# Side-chain chemistry at a nanobody interface with a cupin domain

The site on this cupin type-2 domain-containing protein poses a mixed chemical problem. Aromatic side chains lie among acidic and basic ones, largely on loops, so a binder must cover nonpolar surface while accommodating charges that are costly to remove from water. All structures and binding effects described here are computed, not measured.

Target sequence: MPDNLFTALPALDPQAAEQFDDLLRRPGLRIERIVSSGQASPPDFWYDQDEGEWVVVLSGSAGLRLEHEAEPRVLRPGDHLDIPPNCRHRVEWTEAGVTTVWLAVFYDA

Starting nanobody (VHH): QLQLVESGGGLVQAGGSMRLSCAASRNKQFGLMGWHRQAPGKQRELVAKIDFDIPEYADSVKGRFTISRDNTKNTVYLQMNSLKVEDTAVYYCAAGSRPGYFDYWGQGTQVTVSS

Predicted starting complex, target first:
Amino acid sequence: MPDNLFTALPALDPQAAEQFDDLLRRPGLRIERIVSSGQASPPDFWYDQDEGEWVVVLSGSAGLRLEHEAEPRVLRPGDHLDIPPNCRHRVEWTEAGVTTVWLAVFYDA
Amino acid sequence: QLQLVESGGGLVQAGGSMRLSCAASRNKQFGLMGWHRQAPGKQRELVAKIDFDIPEYADSVKGRFTISRDNTKNTVYLQMNSLKVEDTAVYYCAAGSRPGYFDYWGQGTQVTVSS
Repeated sequence: MPDNLFTALPALDPQAAEQFDDLLRRPGLRIERIVSSGQASPPDFWYDQDEGEWVVVLSGSAGLRLEHEAEPRVLRPGDHLDIPPNCRHRVEWTEAGVTTVWLAVFYDA
Repeated sequence: QLQLVESGGGLVQAGGSMRLSCAASRNKQFGLMGWHRQAPGKQRELVAKIDFDIPEYADSVKGRFTISRDNTKNTVYLQMNSLKVEDTAVYYCAAGSRPGYFDYWGQGTQVTVSS
């Protein structure tokens, strides 16, 4: 099969785990596809990772909350942001009934 | 420095049961916890992982092993039933800040299944 970020997408099931695919690993860098279909971070869960993360939404939409901000950022296709190392963040929602495809680039601080 | 510490390994007869535990040395939230194993002369392989509260198992252990976690104790468990000689390996606890990638690894605990 050709390599394509929009193929092999799981069925819409918000009760299933999000799909995480490791696309590339090199020293100090990795690239990951994330596929969501209505999942959100569990209550009171915050990501706090030592890697920086540059992320873009390629389809669907999501609300990404940075701990220091009062409101989630709404990410639509083409929207991207850089999450610095140890910047606490959570996914407050991903669009229900829609496949949301994210591309994440993790980098060393 | 965060450490993952395994416990519960040892010697067990085939057909028996064993429960492994793994606790983190610091209070840190993990999106991913899991168990890998490495038998002599083989590559390390995933046994089970739990993505938030959603478990996934290697085909070789489905129906025999159960992964669970206690987020209040920052602990992950592996209940191993109907053990086979082929399950003999060093079992490693692993955890990740987020699903999809294991950032932290334990030192391993030996499980030996005798016939």

Numbering is sequential along each chain, rather than by an antibody scheme. Initially, the binder's CDR1 hydrogen-bonds to the backbone of target Asp44, Trp46 and Asp48, CDR2 rests on nonpolar loop residues, and CDR3 reaches the charged region around target Arg30 and Glu32. Each variant is built on the current lead, the best design so far.

## Ser97Ala

The binder with Ser97Ala is predicted to be a stronger hit than the starting design. This CDR3 residue lies against target Gln49 before and after the edit, so the contacts do not explain the gain, although shedding a hydroxyl may make burial cheaper. Ala97 is carried forward.

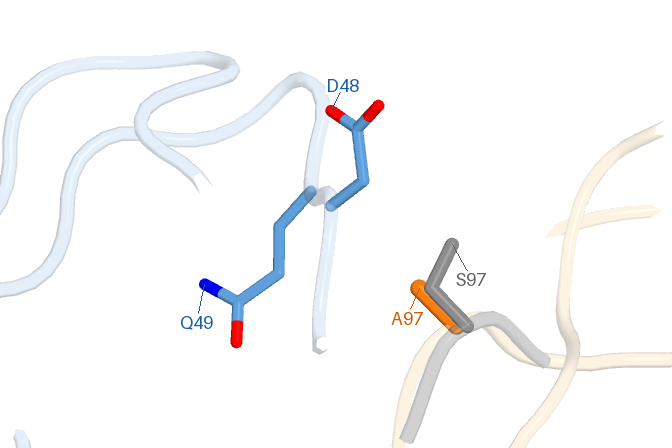
Ser97Ala beside target Asp48 and Gln49, with the old side chain gray, the new one orange and target residues blue. Each close-up shows one of several predicted models, with close polar atoms joined by dashes; the text goes by what most predictions agree on, which may be fewer bonds.

## Phe52Glu

Versus the current lead, the Phe52Glu variant is modelled as a far weaker binder. In CDR2, Phe52 nestles against target Pro42, Phe45 and Tyr47, whereas the variant cannot be placed reliably. A carboxylate probably suits this nonpolar patch poorly, and Phe52 stays.

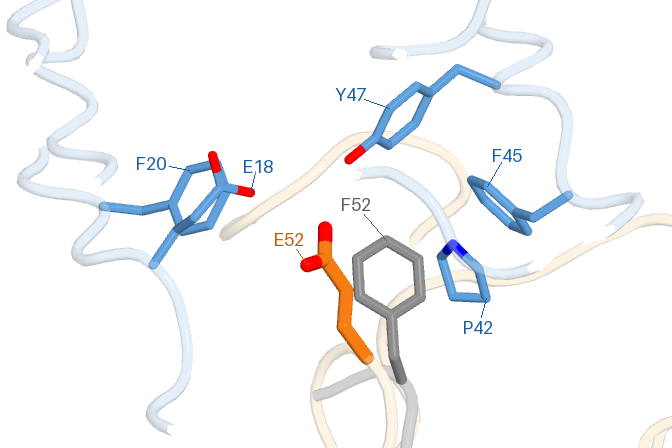
Phe52Glu laid onto the earlier design's pose, near target Pro42, Phe45 and Tyr47.

## Gln29Arg and Phe52Val

Once Gln29Arg and Phe52Val are made, the binder is expected to grip far more loosely than the current lead. In CDR1, Gln29 hydrogen-bonds to the backbone of target Asp44 and Trp46 and leans on Phe45. Arginine may disturb this arrangement while valine removes a ring, but no dependable pose emerges and the effects cannot be separated. Neither edit is kept.

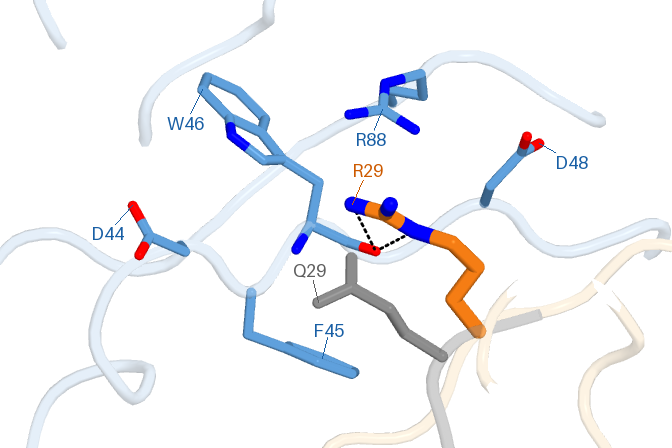
Gln29Arg with target Asp44, Phe45, Trp46 and Arg88.

## Lys28Tyr, Phe52Trp and Gly100His

Relative to the current lead, Lys28Tyr, Phe52Trp and Gly100His greatly weaken the predicted association. Binder Lys28 hydrogen-bonds to the backbone of target Asp48, while binder Gly100 only grazes target Phe20 and Glu32. Larger rings in every CDR may crowd the interface, though the variant's placement is too uncertain to tell. The set is dropped.

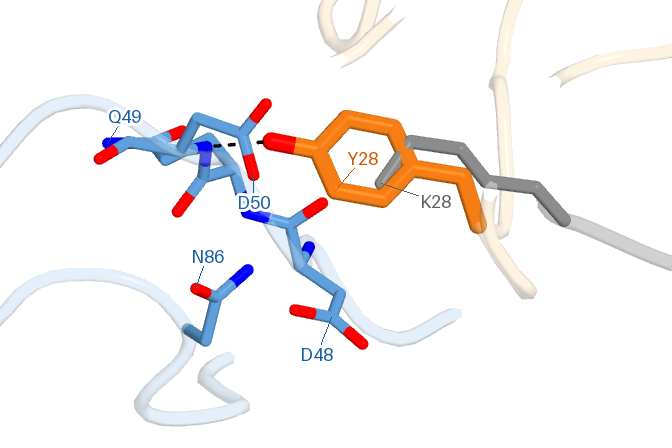
Lys28Tyr with target Asp48, Gln49, Asp50 and Asn86.

## Ile54Phe and Gly100Ser

For Ile54Phe with Gly100Ser, the predicted outcome is a gain of affinity. In CDR2, Phe54 extends the packing on target Ala16 and Ala17 to Gln15. In CDR3, Ser100 settles against target Phe20 and Glu32, hydrogen-bonding to the latter. Together these additions apparently outweigh the packing lost by binder Asp51 on target Ala17 and by binder Pro99 on target Tyr47. Both edits enter the lead.

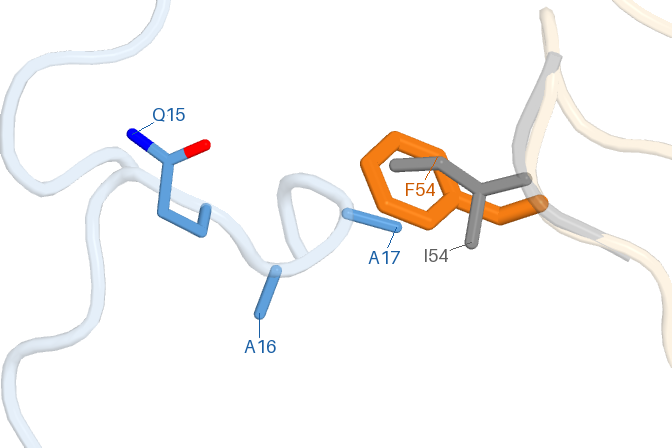
Ile54Phe with target Gln15, Ala16 and Ala17.

## Gln29Leu, Phe54Arg and Pro99Gly

The binder with Gln29Leu, Phe54Arg and Pro99Gly is computed to be a far weaker hit than the current lead. With no trustworthy pose, explanations are tentative: leucine lacks glutamine's hydrogen-bonding amide, arginine brings charge to the target's alanines, and glycine removes the rigid ring resting on target Phe20. None is retained.

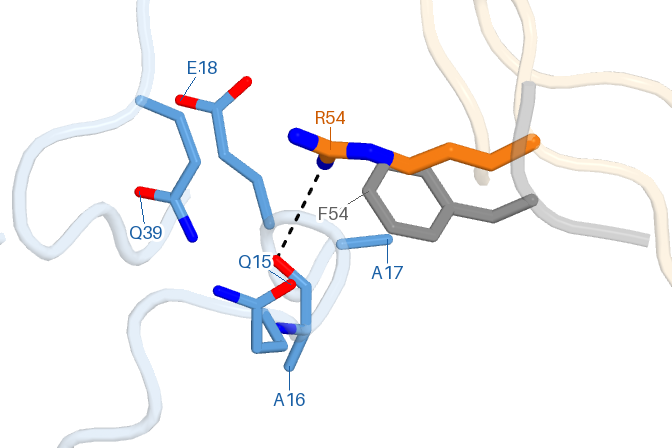
Phe54Arg with target Gln15, Ala16, Ala17 and Glu18.

## Asp53Glu

Versus the current lead, the Asp53Glu variant is predicted to bind about equally well. Neither side chain at this CDR2 position makes lasting contact with the target, so lengthening it at constant charge plausibly matters little. The lead keeps Asp53.

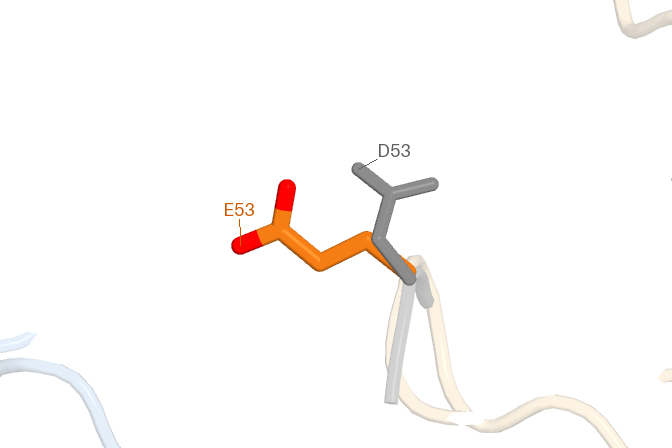
Asp53Glu, with no target residue close enough to be drawn.

## Phe30Met, Phe54Tyr and Arg98Gln

With Phe30Met, Phe54Tyr and Arg98Gln in place, the binder is expected to hold the target more loosely than the current lead does. Binder residue 30 still only brushes target Phe45, and Tyr54 adds a hydrogen bond to the backbone of target Gln15. In CDR3, Gln98 hydrogen-bonds to target Gln49 and avoids the like charge of target Arg30, but forfeits salt bridges to target Glu32 and Glu53. That exchange may be unfavorable, though no edit is isolated. The lead is unchanged.

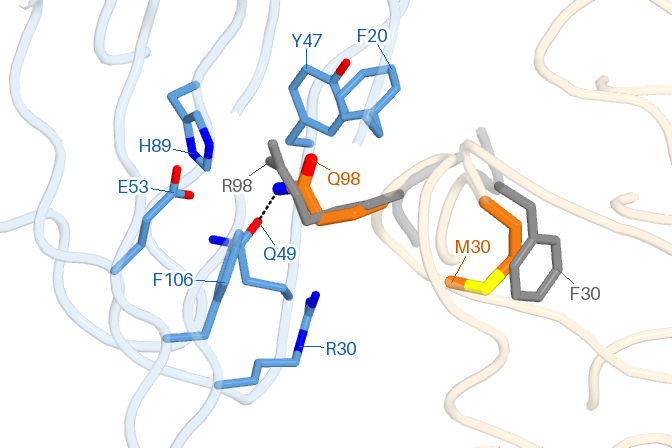
Arg98Gln and Phe30Met with target Arg30, Tyr47, Gln49, Glu53 and Phe106.

## Asp51Asn and Phe52Tyr

Relative to the current lead, Asp51Asn and Phe52Tyr weaken the modelled association. Binder residue 51 remains at the fringe of target Ala17 and Glu18. Tyr52 keeps contact with target Pro42 but loses Phe45 and Tyr47, suggesting that the hydroxyl alters how the ring sits. Both edits are discarded.

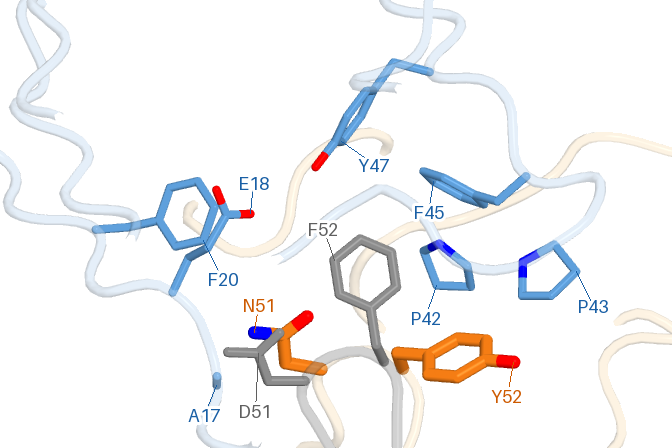
Phe52Tyr and Asp51Asn with target Ala17, Glu18, Pro42, Phe45 and Tyr47.

## Phe52Val, Ala97Asn and Ser100Leu

For Phe52Val, Ala97Asn and Ser100Leu, the prediction is a large loss of affinity. Val52 falls short of target Tyr47, Asn97 stays against target Gln49, and Leu100 reaches target Asp22 but gives up the hydrogen bond to Glu32. New salt bridges from binder Arg26 and Lys28 to target Asp50 apparently cannot compensate, and the current lead stands.

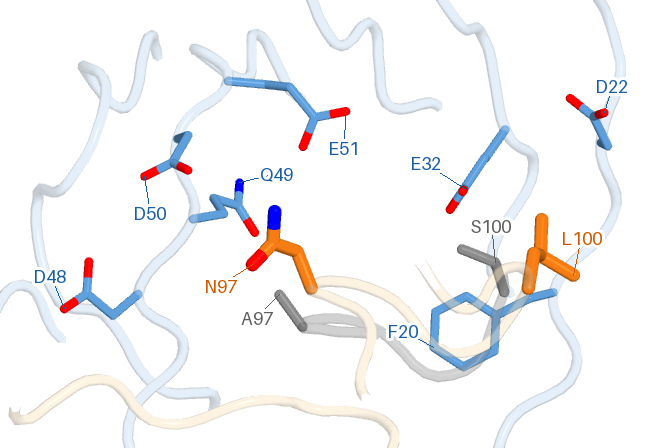
Ser100Leu and Ala97Asn with target Phe20, Asp22, Glu32 and Gln49.

## Phe30Leu, Asp51Ala and Arg98Thr

The expectation is that Phe30Leu, Asp51Ala and Arg98Thr greatly strengthen binding over the current lead. Leu30 remains marginal to target Phe45, and Ala51 removes a negative charge near target Glu18. Thr98 rests on target Tyr47 and Gln49, shedding both arginine's salt bridges and its proximity to target Arg30. Binder Pro99 regains target Tyr47, and binder Lys28 pairs with target Asp50.

Relief of charge repulsion may contribute. However, the Gln98 variant shares most of these changes, so threonine's compact shape or the accompanying edits probably matter too. All three are carried forward.

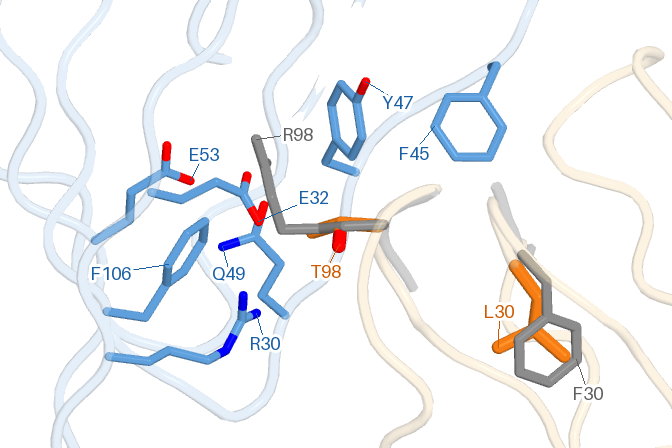
Arg98Thr and Phe30Leu with target Arg30, Glu32, Phe45, Tyr47 and Gln49.

## Gly31Ser and Pro99Leu

The binder with Gly31Ser and Pro99Leu is predicted to be a far weaker hit than the current lead. In CDR1, Ser31 now presses on target Phe45 and Tyr47, while Leu99 keeps target Phe20 but loses Tyr47. Binder Phe54 also leaves target Gln15, Ala16 and Ala17, suggesting that the added bulk shifts the nanobody. Neither edit is adopted.

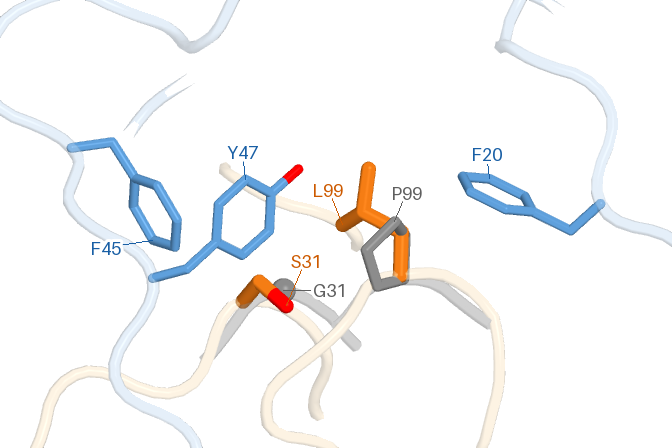
Pro99Leu and Gly31Ser with target Phe20, Phe45 and Tyr47.

## Phe52Tyr, Phe54Ile and Thr98Arg

Versus the current lead, the variant with Phe52Tyr, Phe54Ile and Thr98Arg is computed to be the weaker binder. Tyr52 trades packing on target Tyr47 for a hydrogen bond, and Ile54 scarcely reaches target Ala17. Arg98 recovers the salt bridge to target Glu53 but again approaches target Arg30. Reduced packing and renewed repulsion may both count, and the set is dropped.

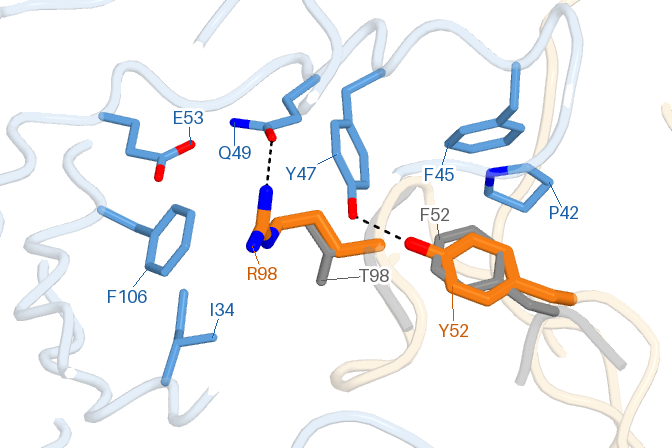
Thr98Arg and Phe52Tyr with target Pro42, Phe45, Tyr47, Gln49 and Glu53.

## Leu30Val and Ser100Phe

Once Leu30Val and Ser100Phe are made, the binder is expected to grip about as tightly as the current lead. Val30 still only skims target Phe45. Phe100 loses serine's hydrogen bond but spreads over target Phe20, Asp21, Asp22 and Glu32, perhaps an even exchange. The lead retains Leu30 and Ser100.

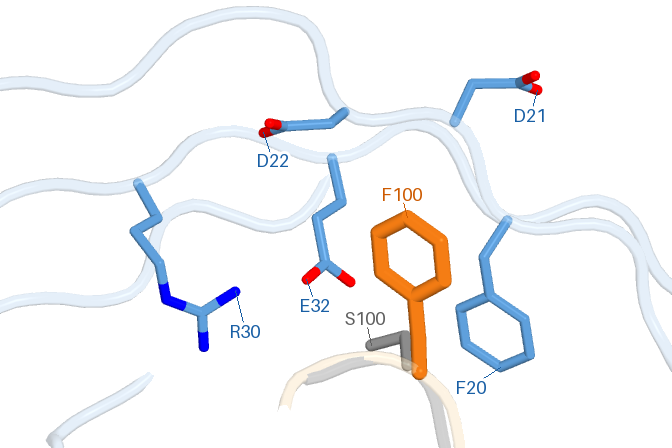
Ser100Phe with target Phe20, Asp21, Asp22 and Glu32.

## Phe52Val

Relative to the current lead, Phe52Val alone greatly weakens the predicted association. Valine still touches target Pro42, Phe45 and Tyr47, but binder Gln29, Ala97 and Thr98 lose contacts with target Asp44, Gln49 and Tyr47, respectively. The smaller side chain may reach its patch only by unseating other residues, a cost that new CDR1 salt bridges do not appear to repay. Phe52 is retained.

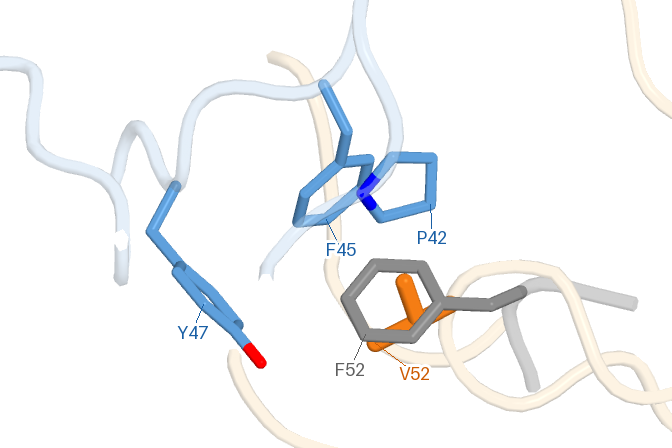
Phe52Val with target Pro42, Phe45 and Tyr47.

## Phe54Ile and Ser100Gly

Phe54Ile and Ser100Gly are expected to weaken binding compared with the current lead. Restoring these starting residues removes the packing on target Gln15 and the hydrogen bond to target Glu32, and loosens contact with target Phe20. This supports Phe54 and Ser100 as a pair without separating their contributions, and both remain.

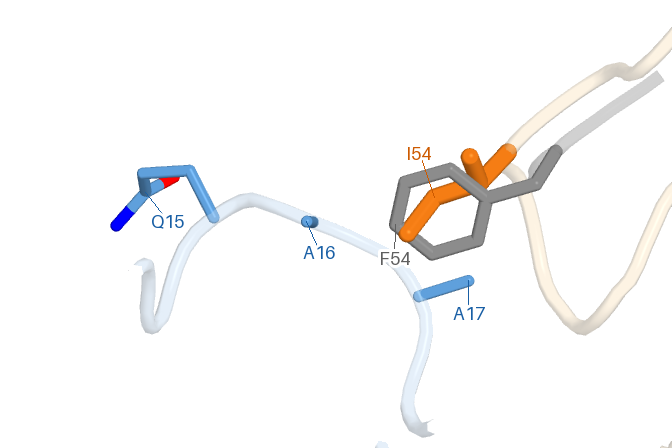
Phe54Ile with target Gln15, Ala16 and Ala17.

## The resulting design and the target's preferences

The best design combines Phe30Leu, Asp51Ala, Ile54Phe, Ser97Ala, Arg98Thr and Gly100Ser. It is predicted to bind far more strongly than the start, through a confidently modelled interface.

Final sequence: QLQLVESGGGLVQAGGSMRLSCAASRNKQLGLMGWHRQAPGKQRELVAKIAFDFPEYADSVKGRFTISRDNTKNTVYLQMNSLKVEDTAVYYCAAGATPSYFDYWGQGTQVTVSS

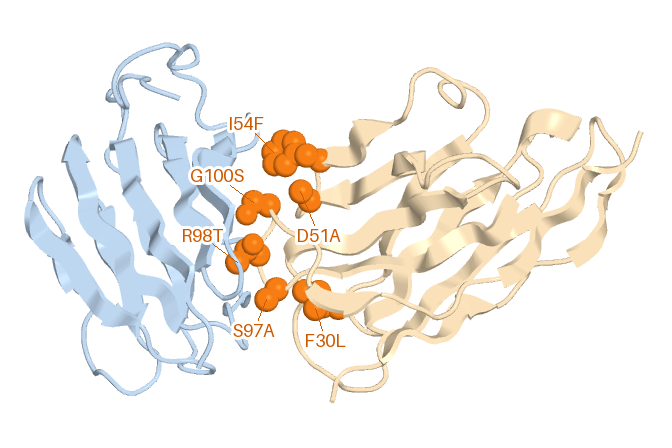
The whole final complex, with the target pale blue, the binder pale orange and side chains that differ from the start as orange spheres.

The predictions most clearly favor phenylalanine at binder position 52, against target Pro42, Phe45 and Tyr47, and they prefer alanine to serine at 97. With support only from combined edits, they favor phenylalanine at 54 on the target's Gln15–Ala17 loop, compact neutral threonine at 98, proline at 99 and alanine at 51. Binder position 100 appears to accept either a hydrogen-bonding serine or a broadly packing phenylalanine, while Lys28 and Gln29 supply hydrogen bonds to the target's backbone. Binder positions 30 and 53 make little or no contact.

The predictions disfavor a charged or small residue at binder position 52 and, less certainly, tyrosine or tryptophan there, added bulk at 31 and 99, or arginine at 98. Despite the target's many charges, they give no support for sacrificing aromatic packing to gain salt bridges.